Mutating an antibody against a bacterial glycine cleavage system H protein

The antibody Fv covered a surface of this bacterial H protein where an acidic helix lies beside a loop bearing a valine and a lysine. Every structure and binding verdict here came from computation, with no experiment behind it.

Target sequence: MKKFAESHEYVIVEGNVGTVGISVGAADELGDITYVDLPEVGKEIKKGDAVCSVESVKSAGDIYSPVSGKIIEVNSDLEDAPEKINEDAEGEGWIYKIELSDESELDSLKDED

Starting antibody: VH: EVQLQQSGAELVRPGASVKLSCTTSGFTNPLYEIHWVKQRPEQGLEWIGRLFQLDLTVKYDPKFQGKATITVDTSSNTAYLHLSSLTSEDTAVYYCDGLDPETQNIYWGPGTSVTVSS VL: DIVMTQSPSSLTVTTGEKVTMTCKSSQSLFSIILKKNFLTWYQQKPGQSPKLLIYWASNRASGVPDRFTGSGSGTDFTLSISGVQAEDLAVYYCQNDLITPPTFGAGTKLELK

Co-folded model of the target and the binder:
Amino acid sequence: MKKFAESHEYVIVEGNVGTVGISVGAADELGDITYVDLPEVGKEIKKGDAVCSVESVKSAGDIYSPVSGKIIEVNSDLEDAPEKINEDAEGEGWIYKIELSDESELDSLKDED
Amino acid sequence: EVQLQQSGAELVRPGASVKLSCTTSGFTNPLYEIHWVKQRPEQGLEWIGRLFQLDLTVKYDPKFQGKATITVDTSSNTAYLHLSSLTSEDTAVYYCDGLDPETQNIYWGPGTSVTVSS
Amino acid sequence: DIVMTQSPSSLTVTTGEKVTMTCKSSQSLFSIILKKNFLTWYQQKPGQSPKLLIYWASNRASGVPDRFTGSGSGTDFTLSISGVQAEDLAVYYCQNDLITPPTFGAGTKLELK
Repeated sequence: MKKFAESHEYVIVEGNVGTVGISVGAADELGDITYVDLPEVGKEIKKGDAVCSVESVKSAGDIYSPVSGKIIEVNSDLEDAPEKINEDAEGEGWIYKIELSDESELDSLKDED
Repeated sequence: EVQLQQSGAELVRPGASVKLSCTTSGFTNPLYEIHWVKQRPEQGLEWIGRLFQLDLTVKYDPKFQGKATITVDTSSNTAYLHLSSLTSEDTAVYYCDGLDPETQNIYWGPGTSVTVSS
Repeated sequence: DIVMTQSPSSLTVTTGEKVTMTCKSSQSLFSIILKKNFLTWYQQKPGQSPKLLIYWASNRASGVPDRFTGSGSGTDFTLSISGVQAEDLAVYYCQNDLITPPTFGAGTKLELK
């Protein structure tokens, strides 16, 4: 199941784990991504919190979590290869995985970006 | 100081190919982009594509897919625009410009005139 | 593709007058993630390369006189020149700098009497 926030973050849910990143359209709007400030594994977050930031040739912005939970994994490939977000935003360009604390939060998210 | 130097004017026959160069100097970091822009006489500007220096990737306007190929020689800081199967529609001035993301400045080369004449 | 519509196509004015020209995009140029309007203005004097005037809709590039003012948001943008000078004879282009391809408007030609 894939859902989108108004600010263009997505979550792909398998069981109680969500994989979070930004949509293909958002990656195009950002332009060439130069840096991702990845979150820490183990951090508890709430829906709407700023979790990490991205920098591009155009500017910098925050990534907000579409769901609440505990971060269980980050995509460490983005430390050396942030352009993976531009190349495959909704696949290899995922940013973090989160263990969901409130699955009902998915109901308010969009089915499409 | 950032400078972009472009190759000299080209007079070519229809159906031929041409390779235009854009040599950059003065960028202080590898995060800059090189863009190519076409301007036909008495007409506006058309974006062709861009090279991102950091990862050497290229994006194109779909209209130029198959017409234009952007490459780079990193040892000489030279980007190239290769135009194939030339027609009269390709007669234009071709600019390169360099985006510095640190300052948001855009530095333009002087342009290369390409004339396609039978 | 985003269509950029500039108006008027040409203007003839006297030195010292205020000039206003418009640029309208077929889609919003506001980025929710980057929180900026990605609309760029260029000046192209006869026989010269384009020169950056305004980025992010309202930020003057280095060395641009403060008589040049960019404004607007979303889909509607304006470039104003207060007290036009002889060296301002040029064509002025706007560009969508948000979505690939970053399309240009057709230009507004400024002529002096």

Numbering is sequential along each chain. Antibody residues are marked HC (heavy chain) or LC (light chain); unmarked residues are the target's. The site included helical D28, E29 and L30, nearby D32, and the V57–K58 loop. Each variant was made from the current lead, initially the starting antibody, and compared with it.

HC Q104S with LC T100H scored below the current lead. HC Q104 had hydrogen-bonded to the V57 backbone, and LC T100 to D28. Neither replacement held a steady contact, and new packing of LC I99 on E29 apparently could not compensate.

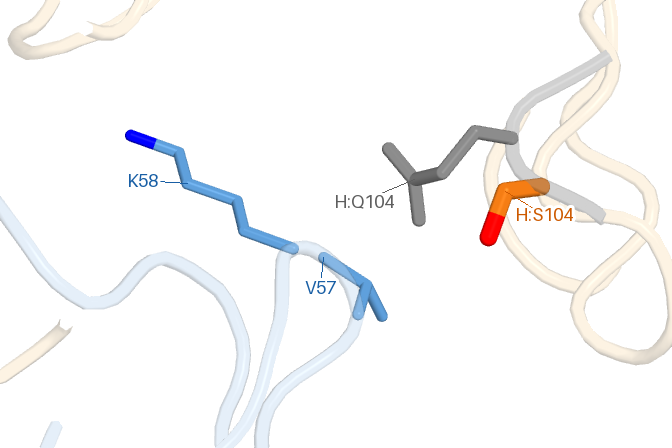
HC Q104S near target V57 and K58, with the old side chain gray, the new one orange and the target blue, as in all close-ups. Each close-up shows one of several predicted models, with close polar atoms joined by dashes; the text counts only contacts that most of the models share.

HC R50I with LC L34F/F38Y was predicted to be very harmful, and no reliable bound structure emerged. Isoleucine cannot reproduce the salt bridge from HC R50 to D32. Larger side chains may also have crowded L30, S59 and A60, where LC L34 had packed, or K58, where LC F38 had.

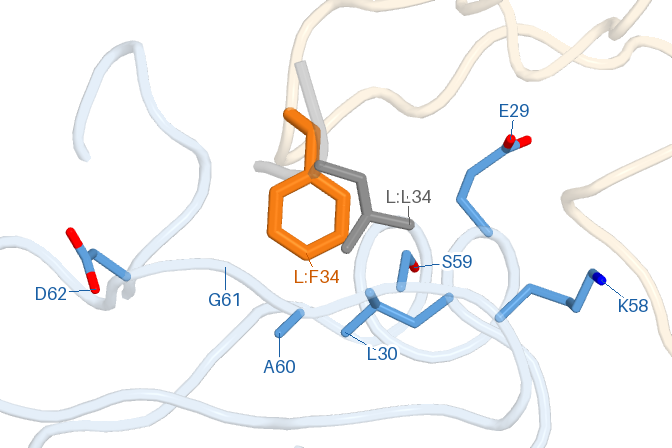
LC L34F beside target E29, L30 and K58 through D62.

With LC S31R/F38H, predicted affinity fell sharply, and the binding mode became uncertain. LC S31 had only grazed E29. Arginine might have suited that acid, but any benefit was possibly outweighed by its bulk or by putting polar histidine against K58.

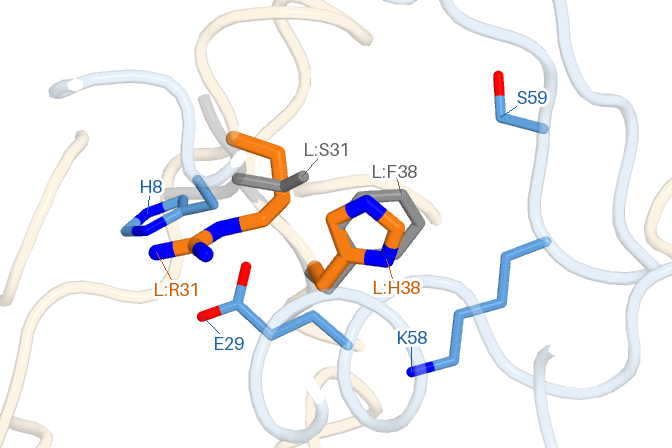
LC S31R/F38H, overlaid on the earlier design's pose, with target H8, E29, K58 and S59.

LC K35G/I99V was expected to hurt. Glycine gave up a faint contact with Y64, while valine, like the isoleucine before it, only brushed D28 and E29, now along with K58. Such small contact changes did not explain the result.

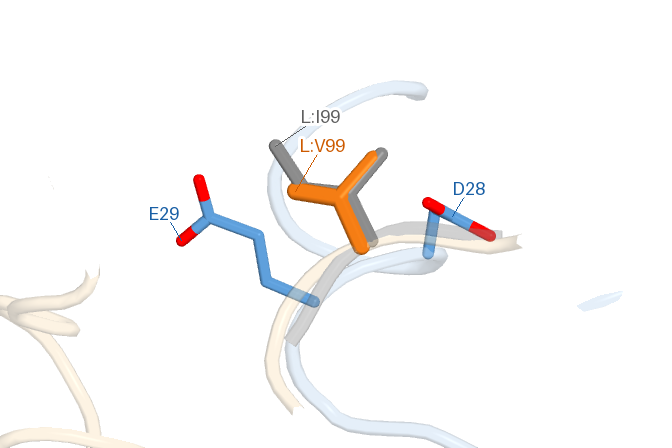
LC I99V near target D28 and E29.

HC D55N/T57S scored above the current lead and replaced it. HC position 55 stayed in marginal contact with E83, and the new serine just reached D32. Removing a negative charge near a glutamate may have eased repulsion, though no firm bond appeared.

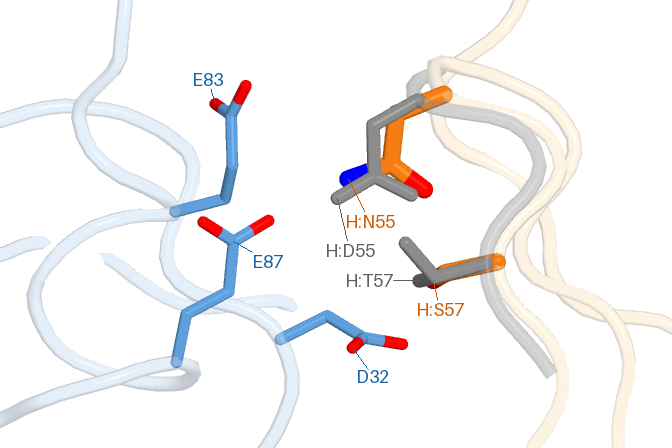
HC D55N/T57S with target D32, E83 and E87.

HC S57T with LC N59T was predicted to be harmless, scoring about level, and was not kept. The restored threonine brushed E87 instead of D32, and LC position 59 had no steady contact either way. This suggested that HC D55N explained the previous gain, unless the two new mutations offset each other.

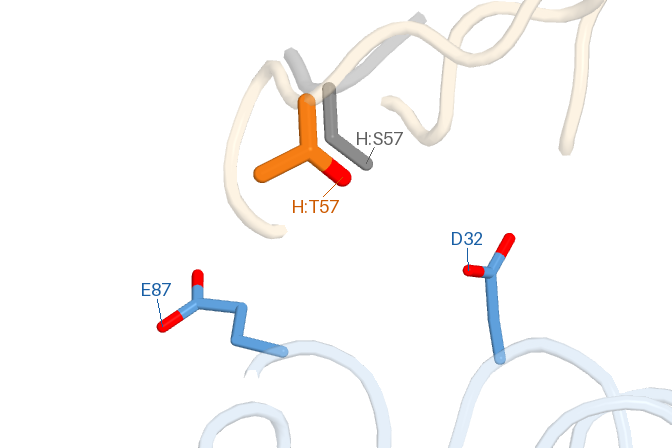
HC S57T near target D32 and E87.

HC E33P with LC K36P/T100F scored far below the current lead, without a trustworthy docked arrangement. HC E33 had packed on V57 despite sitting near the like-charged D32, and LC K36 had been grazing S59. The prolines may have distorted their loops, and phenylalanine lacks the hydroxyl that LC T100 offered D28.

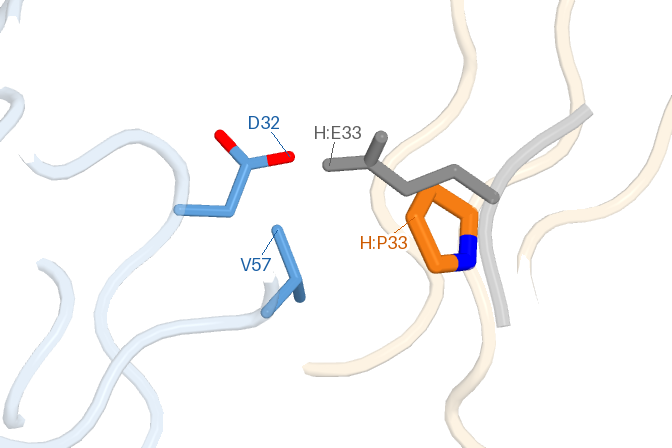
HC E33P beside target D32 and V57.

Predicted affinity fell steeply for HC F52H/L99M with LC L98K. Histidine added a hydrogen bond to D32 but left V57, which methionine scarcely reached. The lysine retained the leucine's E29 packing and backbone bond to K58, and LC S31 gained a bond to E29. New polar contacts seemed a poor exchange for hydrophobic cover on V57.

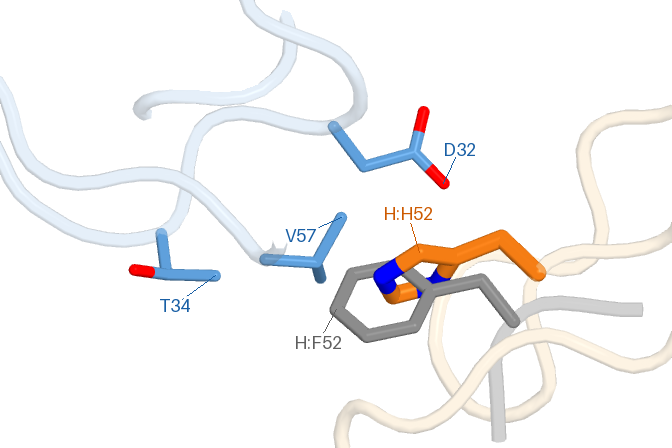
HC F52H with target D32, T34 and V57.

LC K35Q/L39P/N59T was predicted to be helpful and became the current lead. LC K35 had been hydrogen-bonding to Y64 in the previous lead, yet none of the new residues steadily touched the target. Instead, LC W56 gained a hydrogen bond to the K58 backbone. An indirect adjustment of the loops was plausible, but no single mutation could be credited.

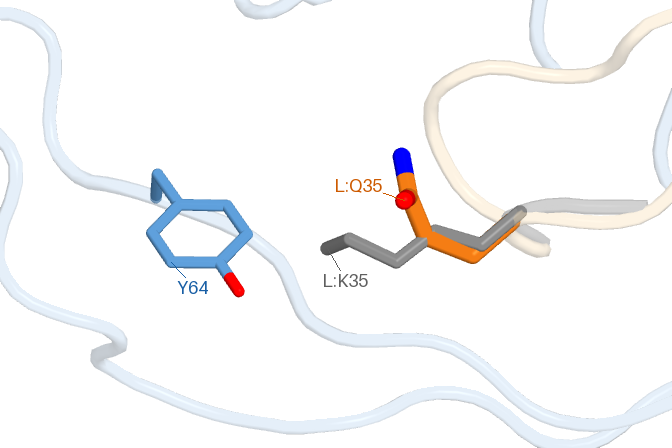
LC K35Q near target Y64.

LC I32D/D97N was expected to hurt badly. Isoleucine had packed on S7 and H8, whereas aspartate only skimmed them and brought its charge near E6, a likely mismatch. LC position 97 kept its backbone bond to K58. The heavy chain also shifted, with HC Y32 and HC F52 taking over V57 and T34 contacts from HC P101 and HC L31.

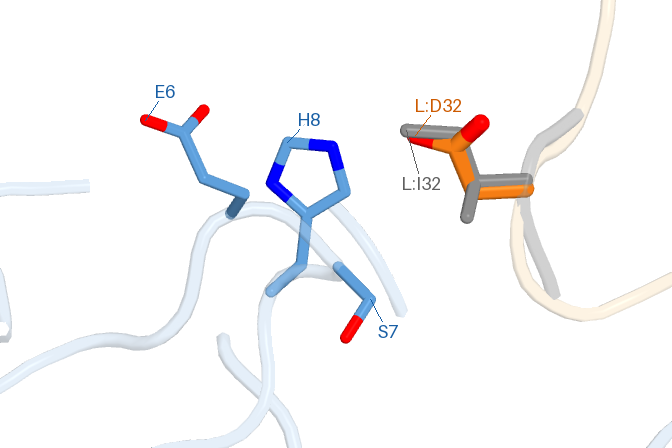
LC I32D beside target E6, S7 and H8.

LC D97G/L98D was predicted to be strongly harmful, leaving the complex poorly defined. Both original residues had bonded to K58 through their backbones. Glycine may have loosened that arrangement, while aspartate put a negative charge where leucine had rested on acidic E29.

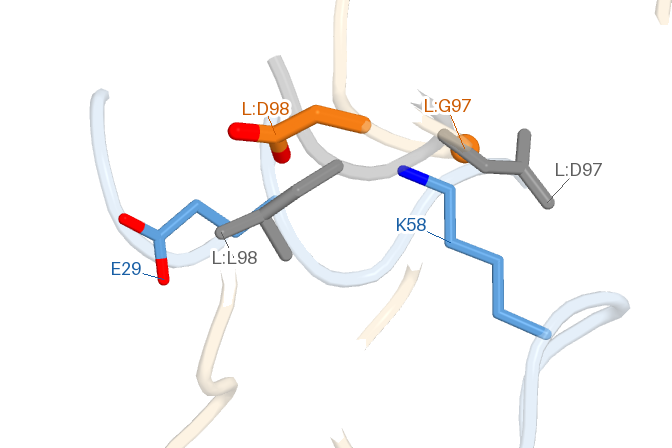
LC D97G/L98D, overlaid on the earlier design's pose, with target E29 and K58.

HC P101I/Q104L with LC F38L scored far lower, and its placement on the target was unreliable. The proline had packed on V57, the glutamine had bonded to its backbone, and the phenylalanine had lain against K58. Aliphatic replacements probably could not reproduce the rigidity, amide and flat ring fitted around this loop.

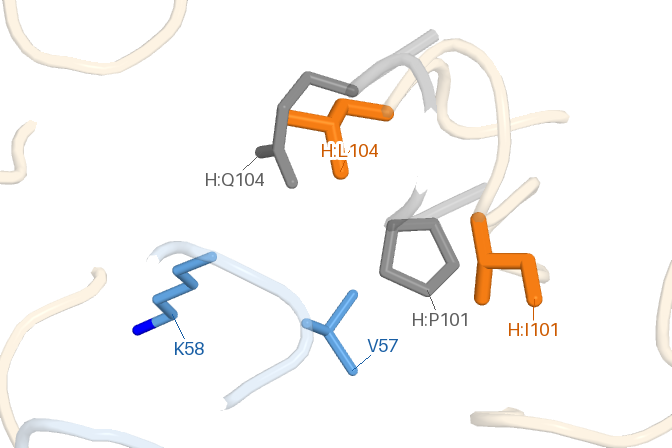
HC P101I/Q104L near target V57 and K58.

For HC R50Y with LC L98H, predicted affinity dropped heavily. Tyrosine packed on D32 and hydrogen-bonded to it, but the salt bridge was gone, as was the one from HC K59 to D28. Histidine preserved the leucine's contacts with E29 and K58, so weaker charge pairing seemed the likelier cause.

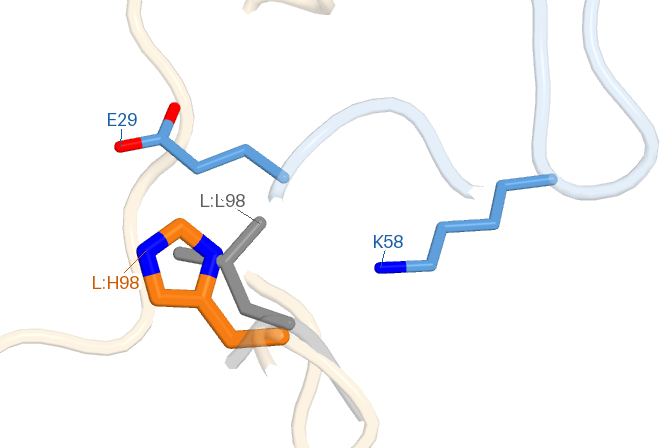
LC L98H with target E29 and K58.

LC S31P/I99V was expected to hurt considerably. Proline packed on E29 more than serine had, and valine brushed E29 and K58 rather than D28. Meanwhile, the HC K59 salt bridge to D28 and the LC W56 bond to K58 disappeared, suggesting a cost paid away from the mutated sites.

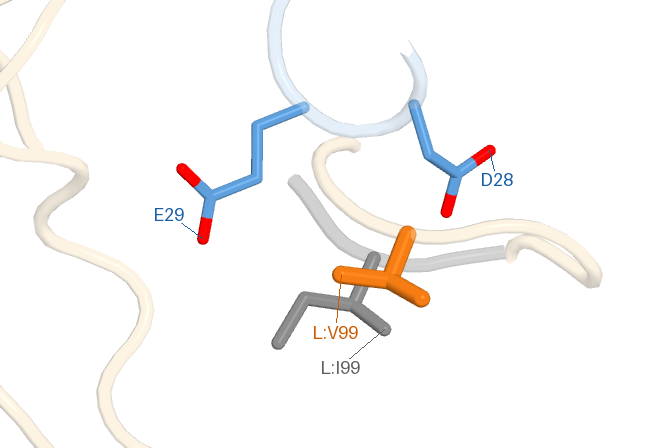
LC I99V near target D28 and E29.

HC F52P/L99Q with LC I99M fell far below the current lead in score. Methionine packed on D28 and E29, where isoleucine had merely grazed D28, and LC S31 bonded to E29. However, both HC replacements lost V57, and HC K59 lost its salt bridge. Uncovering the valine again looked costly.

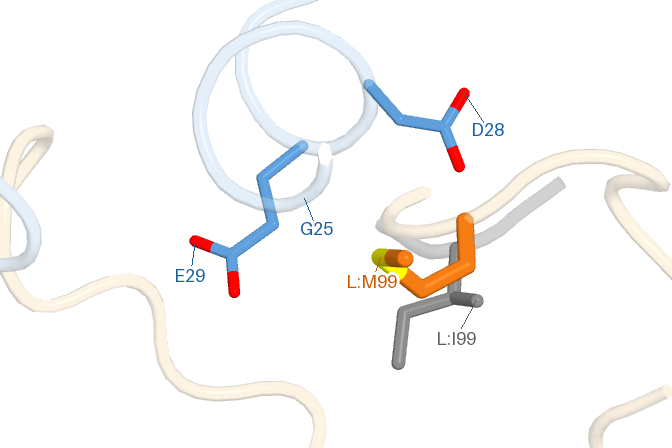
LC I99M with target G25, D28 and E29.

HC E33L/R50K with LC L98R was predicted to be harmful. The charges looked favorable: leucine removed the repulsion with D32 while still packing on V57, lysine kept the D32 salt bridge, and arginine added one to E29. Yet HC L99 and HC P101 left V57, and HC L31 left T34. Replacement packing from HC Y32, HC F52 and HC N55 apparently fell short.

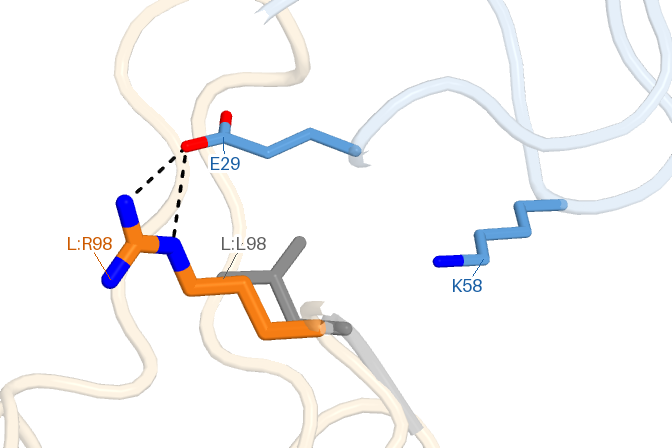
LC L98R beside target E29 and K58.

The best design overall carried HC D55N/T57S and LC K35Q/L39P/N59T. It scored far above the starting antibody, with a confidently modelled interface.

Final antibody: VH: EVQLQQSGAELVRPGASVKLSCTTSGFTNPLYEIHWVKQRPEQGLEWIGRLFQLNLSVKYDPKFQGKATITVDTSSNTAYLHLSSLTSEDTAVYYCDGLDPETQNIYWGPGTSVTVSS VL: DIVMTQSPSSLTVTTGEKVTMTCKSSQSLFSIILQKNFPTWYQQKPGQSPKLLIYWASTRASGVPDRFTGSGSGTDFTLSISGVQAEDLAVYYCQNDLITPPTFGAGTKLELK

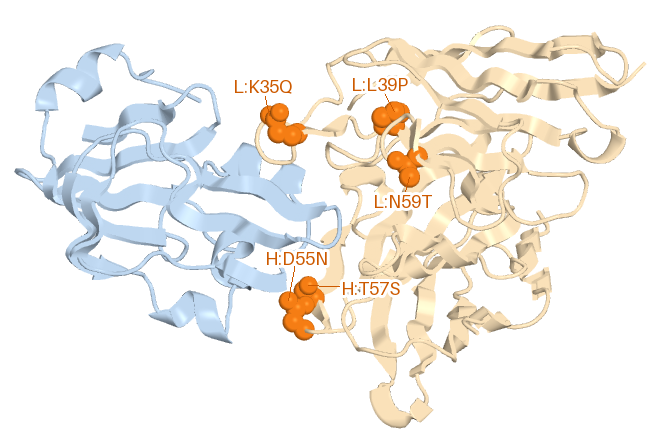
The final complex, with the target pale blue, the antibody pale orange and side chains that differ from the start as orange spheres.

The predictions favored keeping the central contacts and adjusting their surroundings, although combined mutations left individual contributions uncertain. V57 was best served by nonpolar cover from HC F52, HC L99 and HC P101, with the HC Q104 amide on its backbone. K58 suited the LC F38 ring and hydrogen bonds from LC W56 and the backbones of LC D97 and LC L98. The acids suited positive or polar partners: HC R50 for D32, and HC K59 and LC T100 for D28. Hydrophobic LC I32, LC I33 and LC L34 covered the stretch from S7 and H8 to L30 and A60, and a neutral HC position 55 appeared preferable near E83.

The predictions argued against placing acids beside E6 or E29, putting prolines at contacting positions, and gaining polar bonds at the expense of the packing around V57.